# Side-chain substitutions in a minibinder against an Oceanobacillus protein

The target is a putative restriction endonuclease domain-containing protein from Oceanobacillus, or possibly one domain of it. Its binding site combines an exposed strand with a largely hydrophobic helical surface.

Target sequence: MLVSDRNFNTYEAFEEKRQQTDEILEYIDGIIYISPSPSITHQRMASFLHGELHNLLKNSGCEVFSAPTDVLFEQSGNDHNKNKRVVPDLFVTCNP

Starting 65-residue minibinder: DDEDEEEIRRRFEKLADAARDALEKALRERGFDPEDFHFRVVIQPERPDGGELELRVAFRLRSPQ

Modelled complex:
């Protein structure tokens, strides 16, 4: 995990920084992270784990996706600094 | 109502925990040590634009460097 700035950043500052670089940035609890390029070993493991999740979830109404998908988790209310923007290796979305 | 939403969130938290456990087991079965990787599970119910409740679970597999 690479940290772009160890200091607290507002969500608005994060969005400004994201627009100024081609790097993939994540925002978690006020901290900005740089997402590194994955190795072949990393990609093989992610692909394997994708298959395991697919088999676990195939009758559940959930879908499994592989990176690079940009996912925003928003908190209710006006505190945008509690937002999380991640680029996961795998993510699952379910409609109940 | 809010109670139904909270129950759905709790069920999805259990699903995310089960998925994490399954991934760790799969790693061990292939001869990997899960402690050499970092899992990030993010579970947050969302209701964008007043639409359907949607739950998202994200996993980040990271090798220590």
């Amino acid at each position: 995990m690479l940290v772009s700035d160890r200091n607290f950043n507002t969500y608005e500052a994060f969005e400004e920084k994201r627009q100024q670089t081609d790097e993939i940035l994540e925002y978690i609890d006020g901290i900005i992270y740089i997402s590194p390029s994955p190795s072949i070993t990393h990609q093989r493991m992610a692909s394997f784990l994708h298959g395991e999740l697919h088999n676990l979830l195939k009758n559940s109404g959930c879908e499994v996706f592989s990176a690079p998908t940009d996912v925003l988790f928003e908190q209710s209310g006006n505190d945008h600094n509690k937002n999380k923007r991640v680029v996961p290796d795998l993510f699952v979305t379910c409609n109940p | 109502d809010d109670e139904d939403e909270e129950e759905i969130r709790r069920r999805f938290e259990k699903l995310a925990d089960a998925a994490r456990d399954a991934l760790e087991k799969a790693l061990r079965e292939r001869g990997f040590d899960p402690e050499d990787f970092h899992f990030r599970v993010v579970i947050q119910p969302e209701r964008p634009d007043g639409g359907e409740l949607e739950l998202r679970v994200a996993f980040r597999l990271r090798s220590p460097q």

All structures and outcomes here are computed predictions, and none has been tested experimentally.

The binder's second strand pairs with target residues Asp89 to Cys94, while its helix lies against target Met45, Phe48, Leu49 and Leu53. Each candidate is made from, and compared with, the baseline, meaning the best design so far. Substituted residues belong to the binder, and their contact partners to the target.

## Glu52Trp and Leu53Met

Binder Glu52, in a loop, grazes target Asn95, while Leu53, on the second strand, skims Cys94 through Pro96. The candidate ranks about the same, and the baseline stays. Its placement is uncertain, so new contacts cannot be assigned.

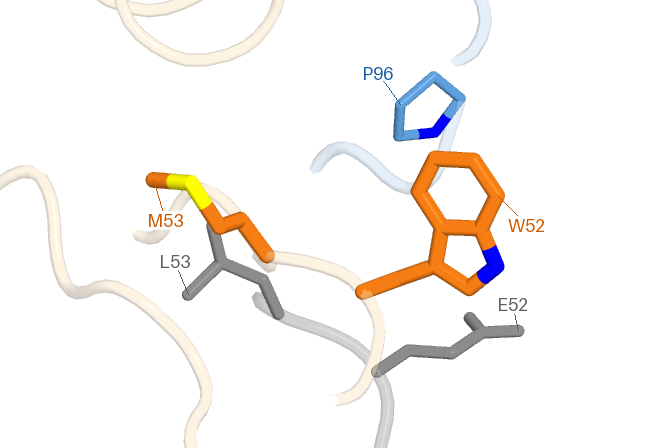
Glu52Trp and Leu53Met near target Pro96, with old side chains gray, new ones orange and target residues blue. Throughout, dashed lines are the polar contacts of just the one model drawn; the text follows the consensus of the predictions, so the two can differ.

## Arg30Ile, Gln44Lys and Arg62Met

Helical Arg30 rests against target Phe48. On the strands, Gln44 touches Phe73 and hydrogen-bonds to the Glu74 backbone, while Arg62 touches Met1 and forms a salt bridge with Glu26. The predicted effect is neutral, and nothing is kept. Ile30 retains Phe48, Lys44 adds a hydrogen bond to Gln75, and Met62 loses the salt bridge, so gains and losses may cancel.

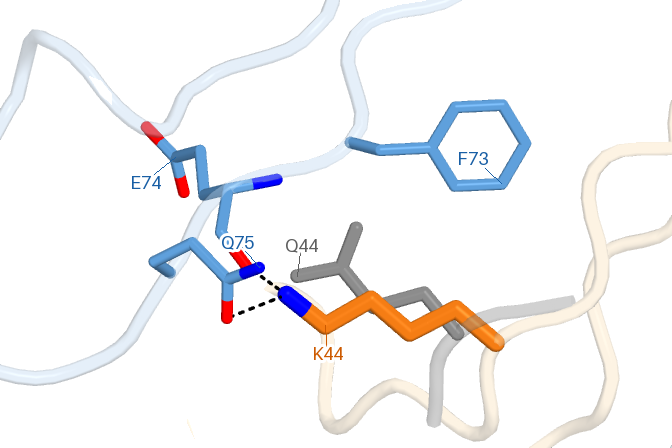
Gln44Lys beside target Phe73, Glu74 and Gln75.

## Leu23Ile and Leu55Phe

Leu23 in the helix contacts target Leu49 and Leu53, and Leu55 pairs backbone to backbone with Cys94. Predicted binding hardly changes, leaving the baseline in place. No reliable pose shows how either replacement fits.

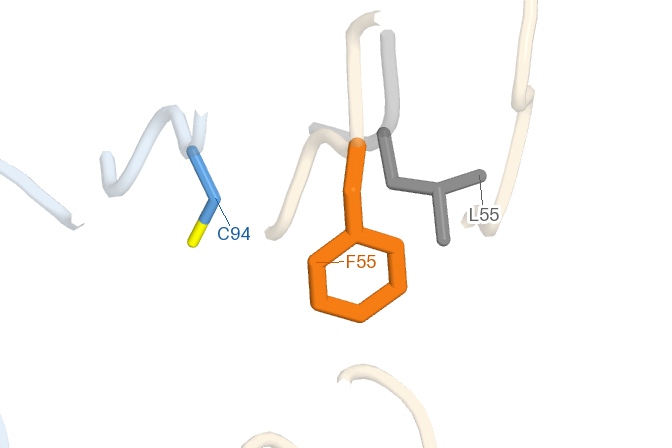
Leu55Phe beside target Cys94.

## Arg40Glu, Gln44Phe and Phe59Tyr

Among these strand residues, Arg40 touches target Ile28, and Gln44 meets Phe73 and Glu74. Phe59 contacts Leu53 and Leu90 while pairing with the Asp89 and Leu90 backbone. The candidate ranks level with the baseline and is set aside. Its pose is too uncertain to interpret.

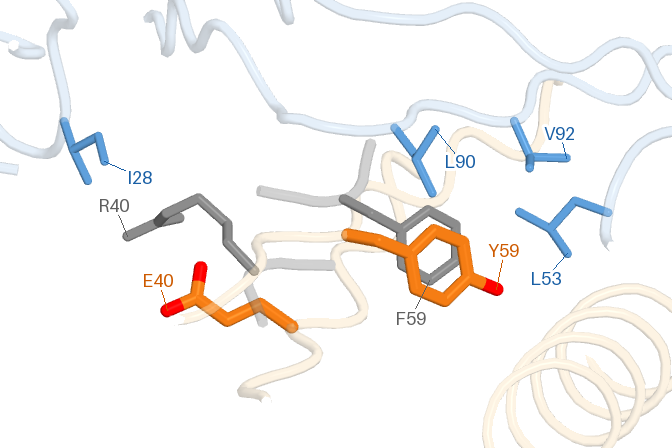
Phe59Tyr and Arg40Glu with target Ile28, Leu53, Leu90 and Val92.

## Ala22Gly and Ala26Ser

In the helix, Ala22 brushes target Leu56, and Ala26 sits against target Phe48 and Glu52. Predicted binding is essentially unchanged, so both alanines stay. Gly22 has no stable partner and Ser26 keeps only Phe48, suggesting that the lost contacts contribute little here.

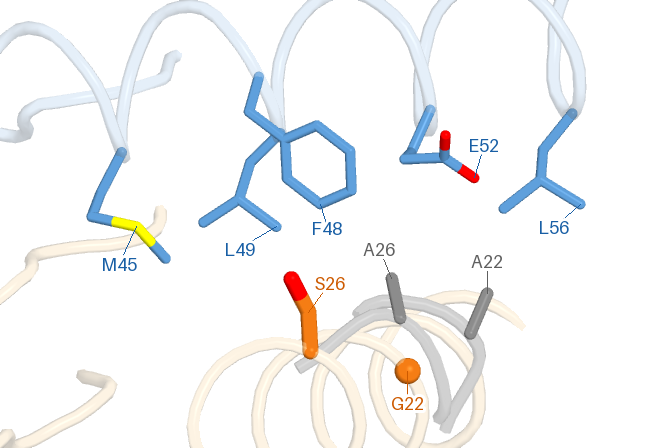
Ala26Ser and Ala22Gly facing target Met45, Phe48, Leu49, Glu52 and Leu56.

## Phe12Leu and Arg56Phe

Helical Phe12 touches target Pro96. Arg56, on the second strand, lies against Phe73 and hydrogen-bonds to the Leu72 backbone. The ranking is about the same, and neither substitution is adopted. A phenylalanine side chain cannot form hydrogen bonds, but without a dependable pose the consequences are unclear.

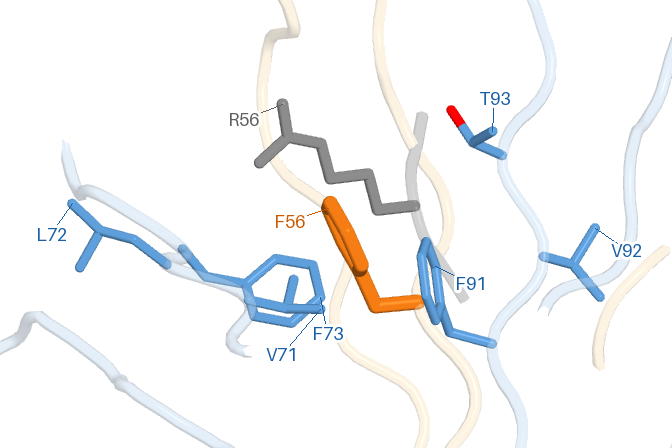
Arg56Phe laid onto the earlier pose, near target Leu72, Phe73 and Phe91.

## Phe37Trp and Phe59Val

Phe37, on the first strand, has no steady partner, whereas Phe59 contacts target Leu53 and Leu90. This candidate is predicted to bind better and becomes the baseline. Trp37 reaches Thr41. Val59 gives up Leu53 but keeps Leu90 and the backbone pairing, while binder Leu61 loses its packing against Asp89. Valine's branched side chain favors strands and may steady the pairing, although either substitution could account for the gain.

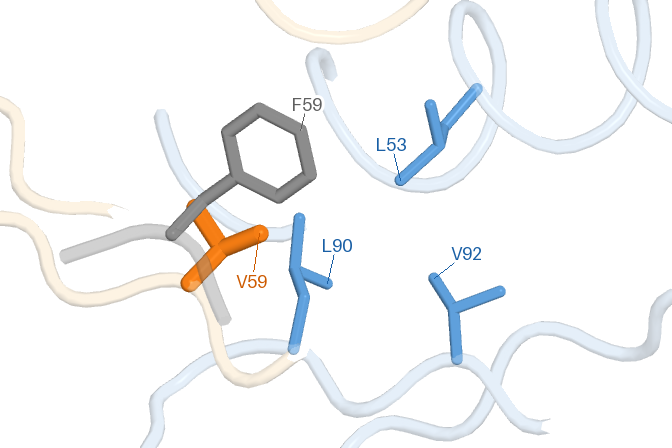
Phe59Val with target Leu53, Leu90 and Val92.

## Ala26Asp and Arg30Ile

Both original helix residues touch target Phe48, and Ala26 also meets target Glu52. The predicted effect is negative, so the pair is dropped. The pose is unresolved, but placing aspartate near an aromatic ring and another acid is a plausible cost.

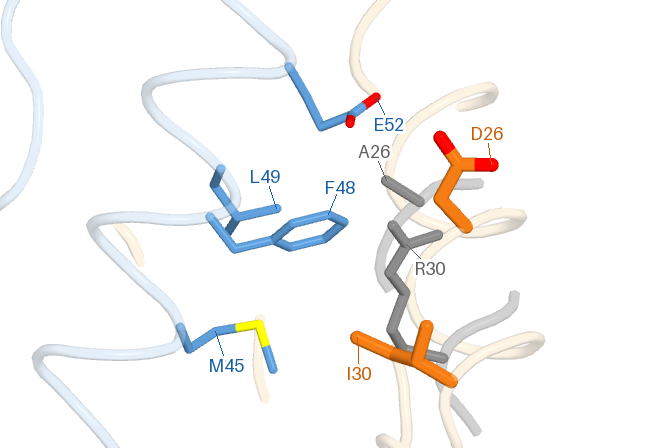
Ala26Asp and Arg30Ile laid onto the earlier pose, near target Phe48 and Glu52.

## Arg30His and Gln44Gly

Arg30 leans on target Phe48, and Gln44 engages Phe73 and the Glu74 backbone. The candidate ranks worse and is discarded. It cannot be placed reliably, though glycine's flexibility may loosen the first strand.

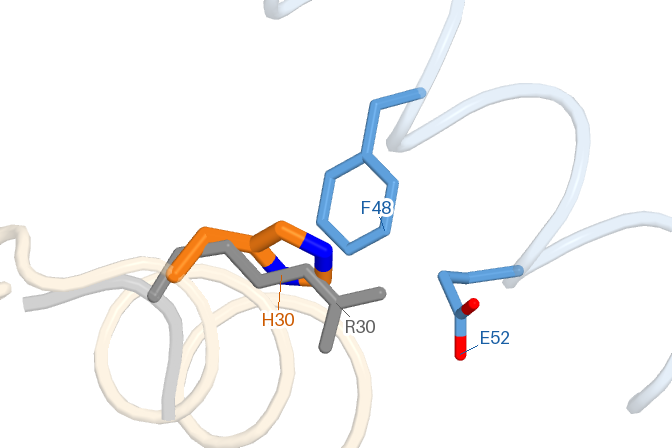
Arg30His laid onto the earlier pose, beside target Phe48 and Glu52.

## Ile8Gln, Glu52His and Glu54Asn

Helical Ile8 has no stable target contact, loop residue Glu52 grazes Asn95, and strand residue Glu54 hydrogen-bonds to Thr93. The candidate ranks far better, and all three substitutions enter the baseline. The new residues show the same contact pattern, which leaves the gain unexplained. Removing two negative charges from an acidic binder may contribute.

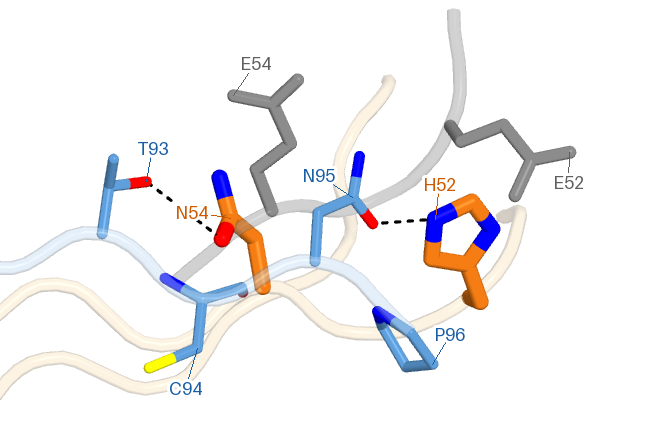
Glu54Asn and Glu52His alongside target Thr93 through Pro96.

## Phe32Trp and Glu46Ala

Both positions lie in loops, with Phe32 against target Met45 and Glu46 just reaching Asn95. The predicted effect is positive, and both substitutions carry forward. Trp32 retains Met45, while Ala46 has no steady partner. Binder Val57 and Leu61 gain packing against target Val92 and Met45, respectively. The larger ring, the removed charge or both may help the binder settle closer.

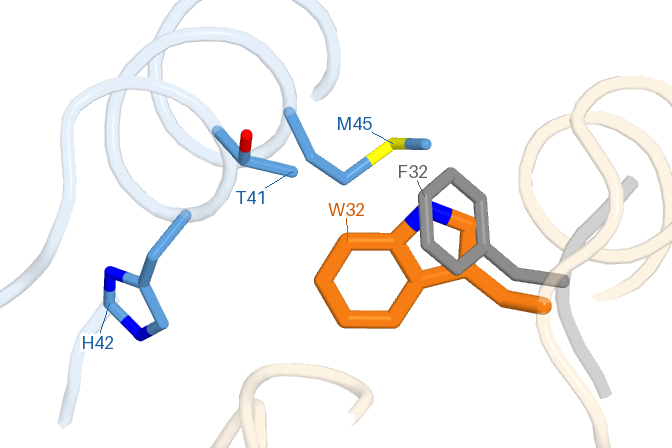
Phe32Trp with target Thr41, His42 and Met45.

## Leu27Gln and Arg30Lys

In the baseline helix, Leu27 contacts target Met45 and Leu49, and Arg30 contacts Met45 and Phe48. This candidate is predicted to bind worse and is not kept. Both replacements lose Met45, although binder Trp32 gains Phe48 and Leu49. Polar glutamine and slimmer lysine probably cover this hydrophobic patch less well.

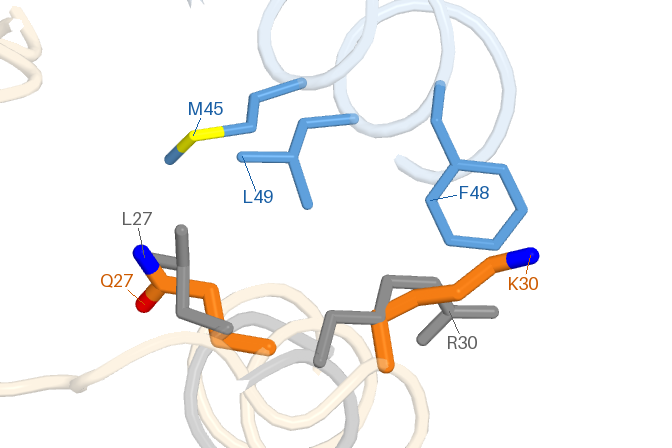
Leu27Gln and Arg30Lys facing target Met45, Phe48 and Leu49.

## Lys25Arg and Arg56Tyr

Helical Lys25 makes no lasting contact, while Arg56 bonds to the target Leu72 backbone and lies against Phe73 and Phe91. The pair ranks worse, so the baseline holds. Arg25 remains unengaged. Tyr56 keeps both aromatic partners and adds Thr93 but loses the hydrogen bond, and binder Arg40 and Ala58 lose Phe73. These losses may outweigh the added packing.

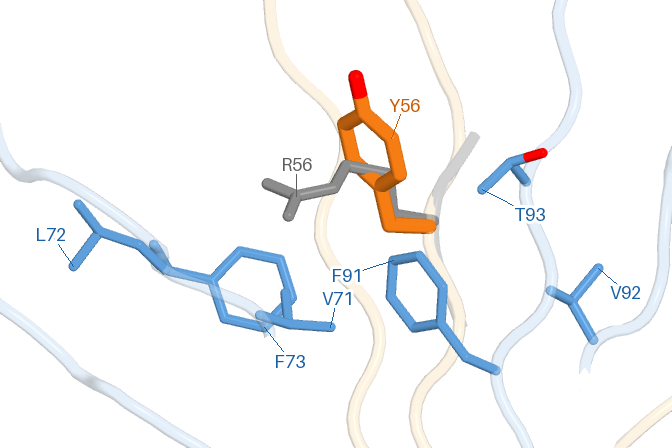
Arg56Tyr among target Leu72, Phe73, Phe91 and Thr93.

## Val57Leu and Leu61Pro

On the second strand, Val57 pairs with and touches target Val92. Leu61 makes backbone hydrogen bonds to His42 and Asp89 and nestles against Met45, Ala46 and Leu49. The predicted effect is strongly negative, and both substitutions are rejected. Leu57 only grazes Leu49, and Pro61 has no stable contact. Proline lacks a backbone amide hydrogen and likely disrupts the pairing, though Leu57 may share responsibility.

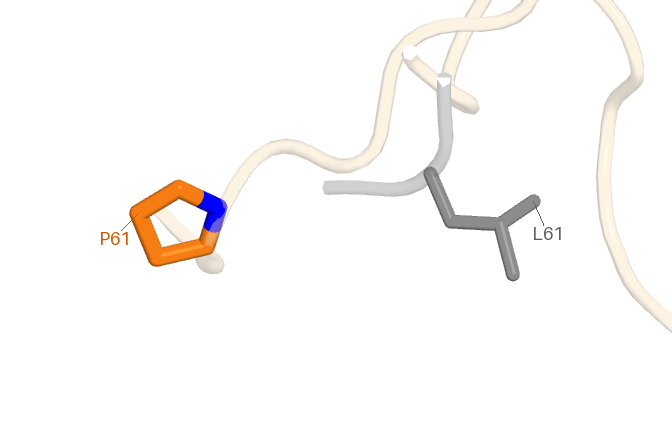
Leu61Pro, with the old binder laid onto the new pose and no target residue drawn.

## Phe12Leu and Lys14Arg

In the helix, Phe12 touches target Cys94 and Pro96, while Lys14 has no steady partner. Predicted binding is much the same, and the baseline stays. Leu12 keeps only Pro96 and Arg14 adds nothing, suggesting that a smaller hydrophobic residue suffices at position 12.

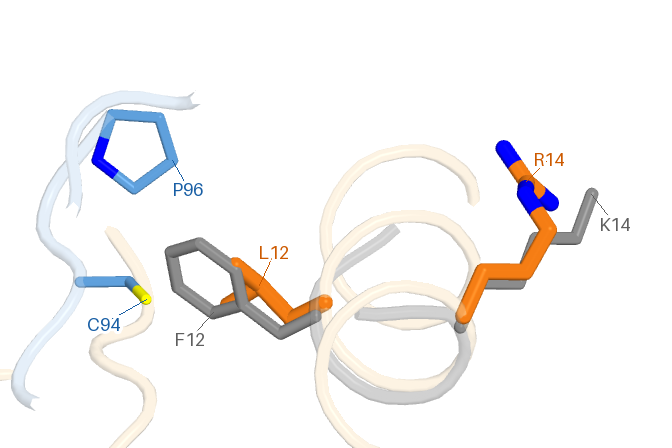
Phe12Leu and Lys14Arg with target Cys94 and Pro96.

## Phe39Leu and Arg56Tyr

Phe39, on the first strand, lacks a stable target contact, and Arg56 engages Leu72, Phe73 and Phe91. The candidate is predicted to bind worse and is dropped. Leu39 finds no partner. Tyr56 again trades the Leu72 bond for Thr93 packing, and binder Ala58 loses Phe73. A new salt bridge from binder Arg60 to target Asp89 apparently cannot compensate.

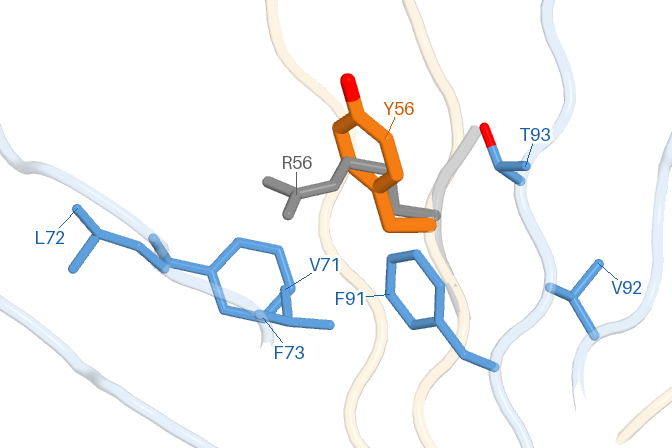
Arg56Tyr beside target Val71 through Phe73 and Phe91 through Thr93.

## Arg30His and Arg56Tyr

Arg30 covers target Met45 and Phe48, while Arg56 spans Leu72, Phe73 and Phe91. The predicted effect is negative, and both arginines stay. His30 preserves both contacts, but Tyr56 lacks the Leu72 bond, and binder Arg40 and Ala58 lose Phe73. The recurring pattern implicates tyrosine, although it is never tested alone.

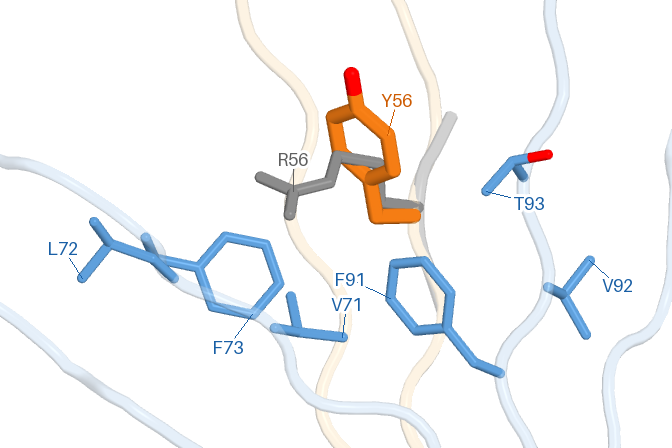
Arg56Tyr with target Leu72, Phe73, Phe91 and Thr93.

## Arg11Phe, His52Ser and Leu61Arg

Helical Arg11 skims target Ser60 and Pro96, and loop residue His52 grazes Asn95. Leu61 sits among Met45, Ala46 and Leu49, bonding to His42 and Asp89. This candidate ranks far worse and is rejected. The binder shifts: Phe11 meets Cys62, Ser52 has no steady partner, and Arg61 only brushes Thr41. Binder Leu23 and Leu27 lose target Leu53 and Leu49, respectively. A likely cause is that the hydrophobic pocket cannot accommodate arginine's charge.

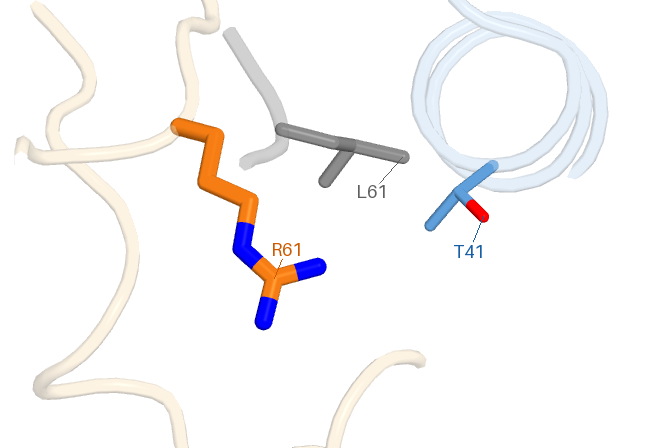
Leu61Arg near target Thr41, with the old binder laid onto the new pose.

## The final design and what the target favors

The best design carries Ile8Gln, Phe32Trp, Phe37Trp, Glu46Ala, Glu52His, Glu54Asn and Phe59Val. It ranks far better than the start, and its interface is predicted with confidence.

Final sequence: DDEDEEEQRRRFEKLADAARDALEKALRERGWDPEDWHFRVVIQPARPDGGHLNLRVAVRLRSPQ

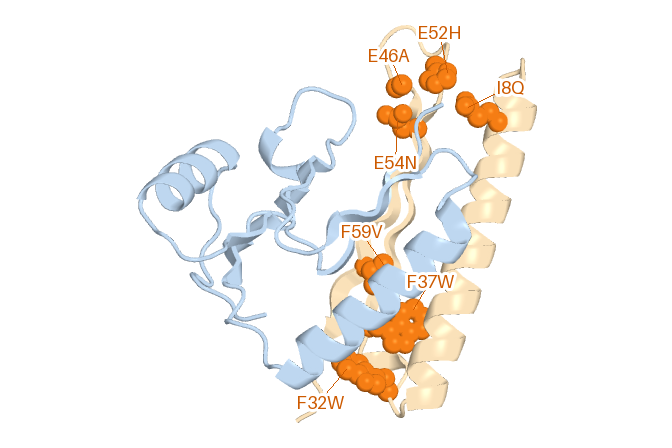
The final complex, with the target pale blue, the binder pale orange and side chains that differ from the start as orange spheres.

The predictions favor an unbroken binder strand whose positions 55, 57, 59 and 61 hydrogen-bond along target Asp89 to Cys94. Valine suits 57 and 59, and leucine at 61 fills the hydrophobic pocket. Between them, Arg56 combines aromatic packing with a bond to target Leu72, Ala58 fits against Phe73 and Pro88, and Arg60 pairs with Glu26.

Against the target's helical surface, the predictions favor nonpolar coverage from binder Leu23, Ala26, Leu27 and Trp32, together with the long side chain of Arg30. They also favor fewer acidic residues at binder positions 46, 52 and 54, though every gain comes from grouped substitutions. With the same caution, they argue against proline or arginine at 61, tyrosine at 56, aspartate at 26 and glutamine at 27.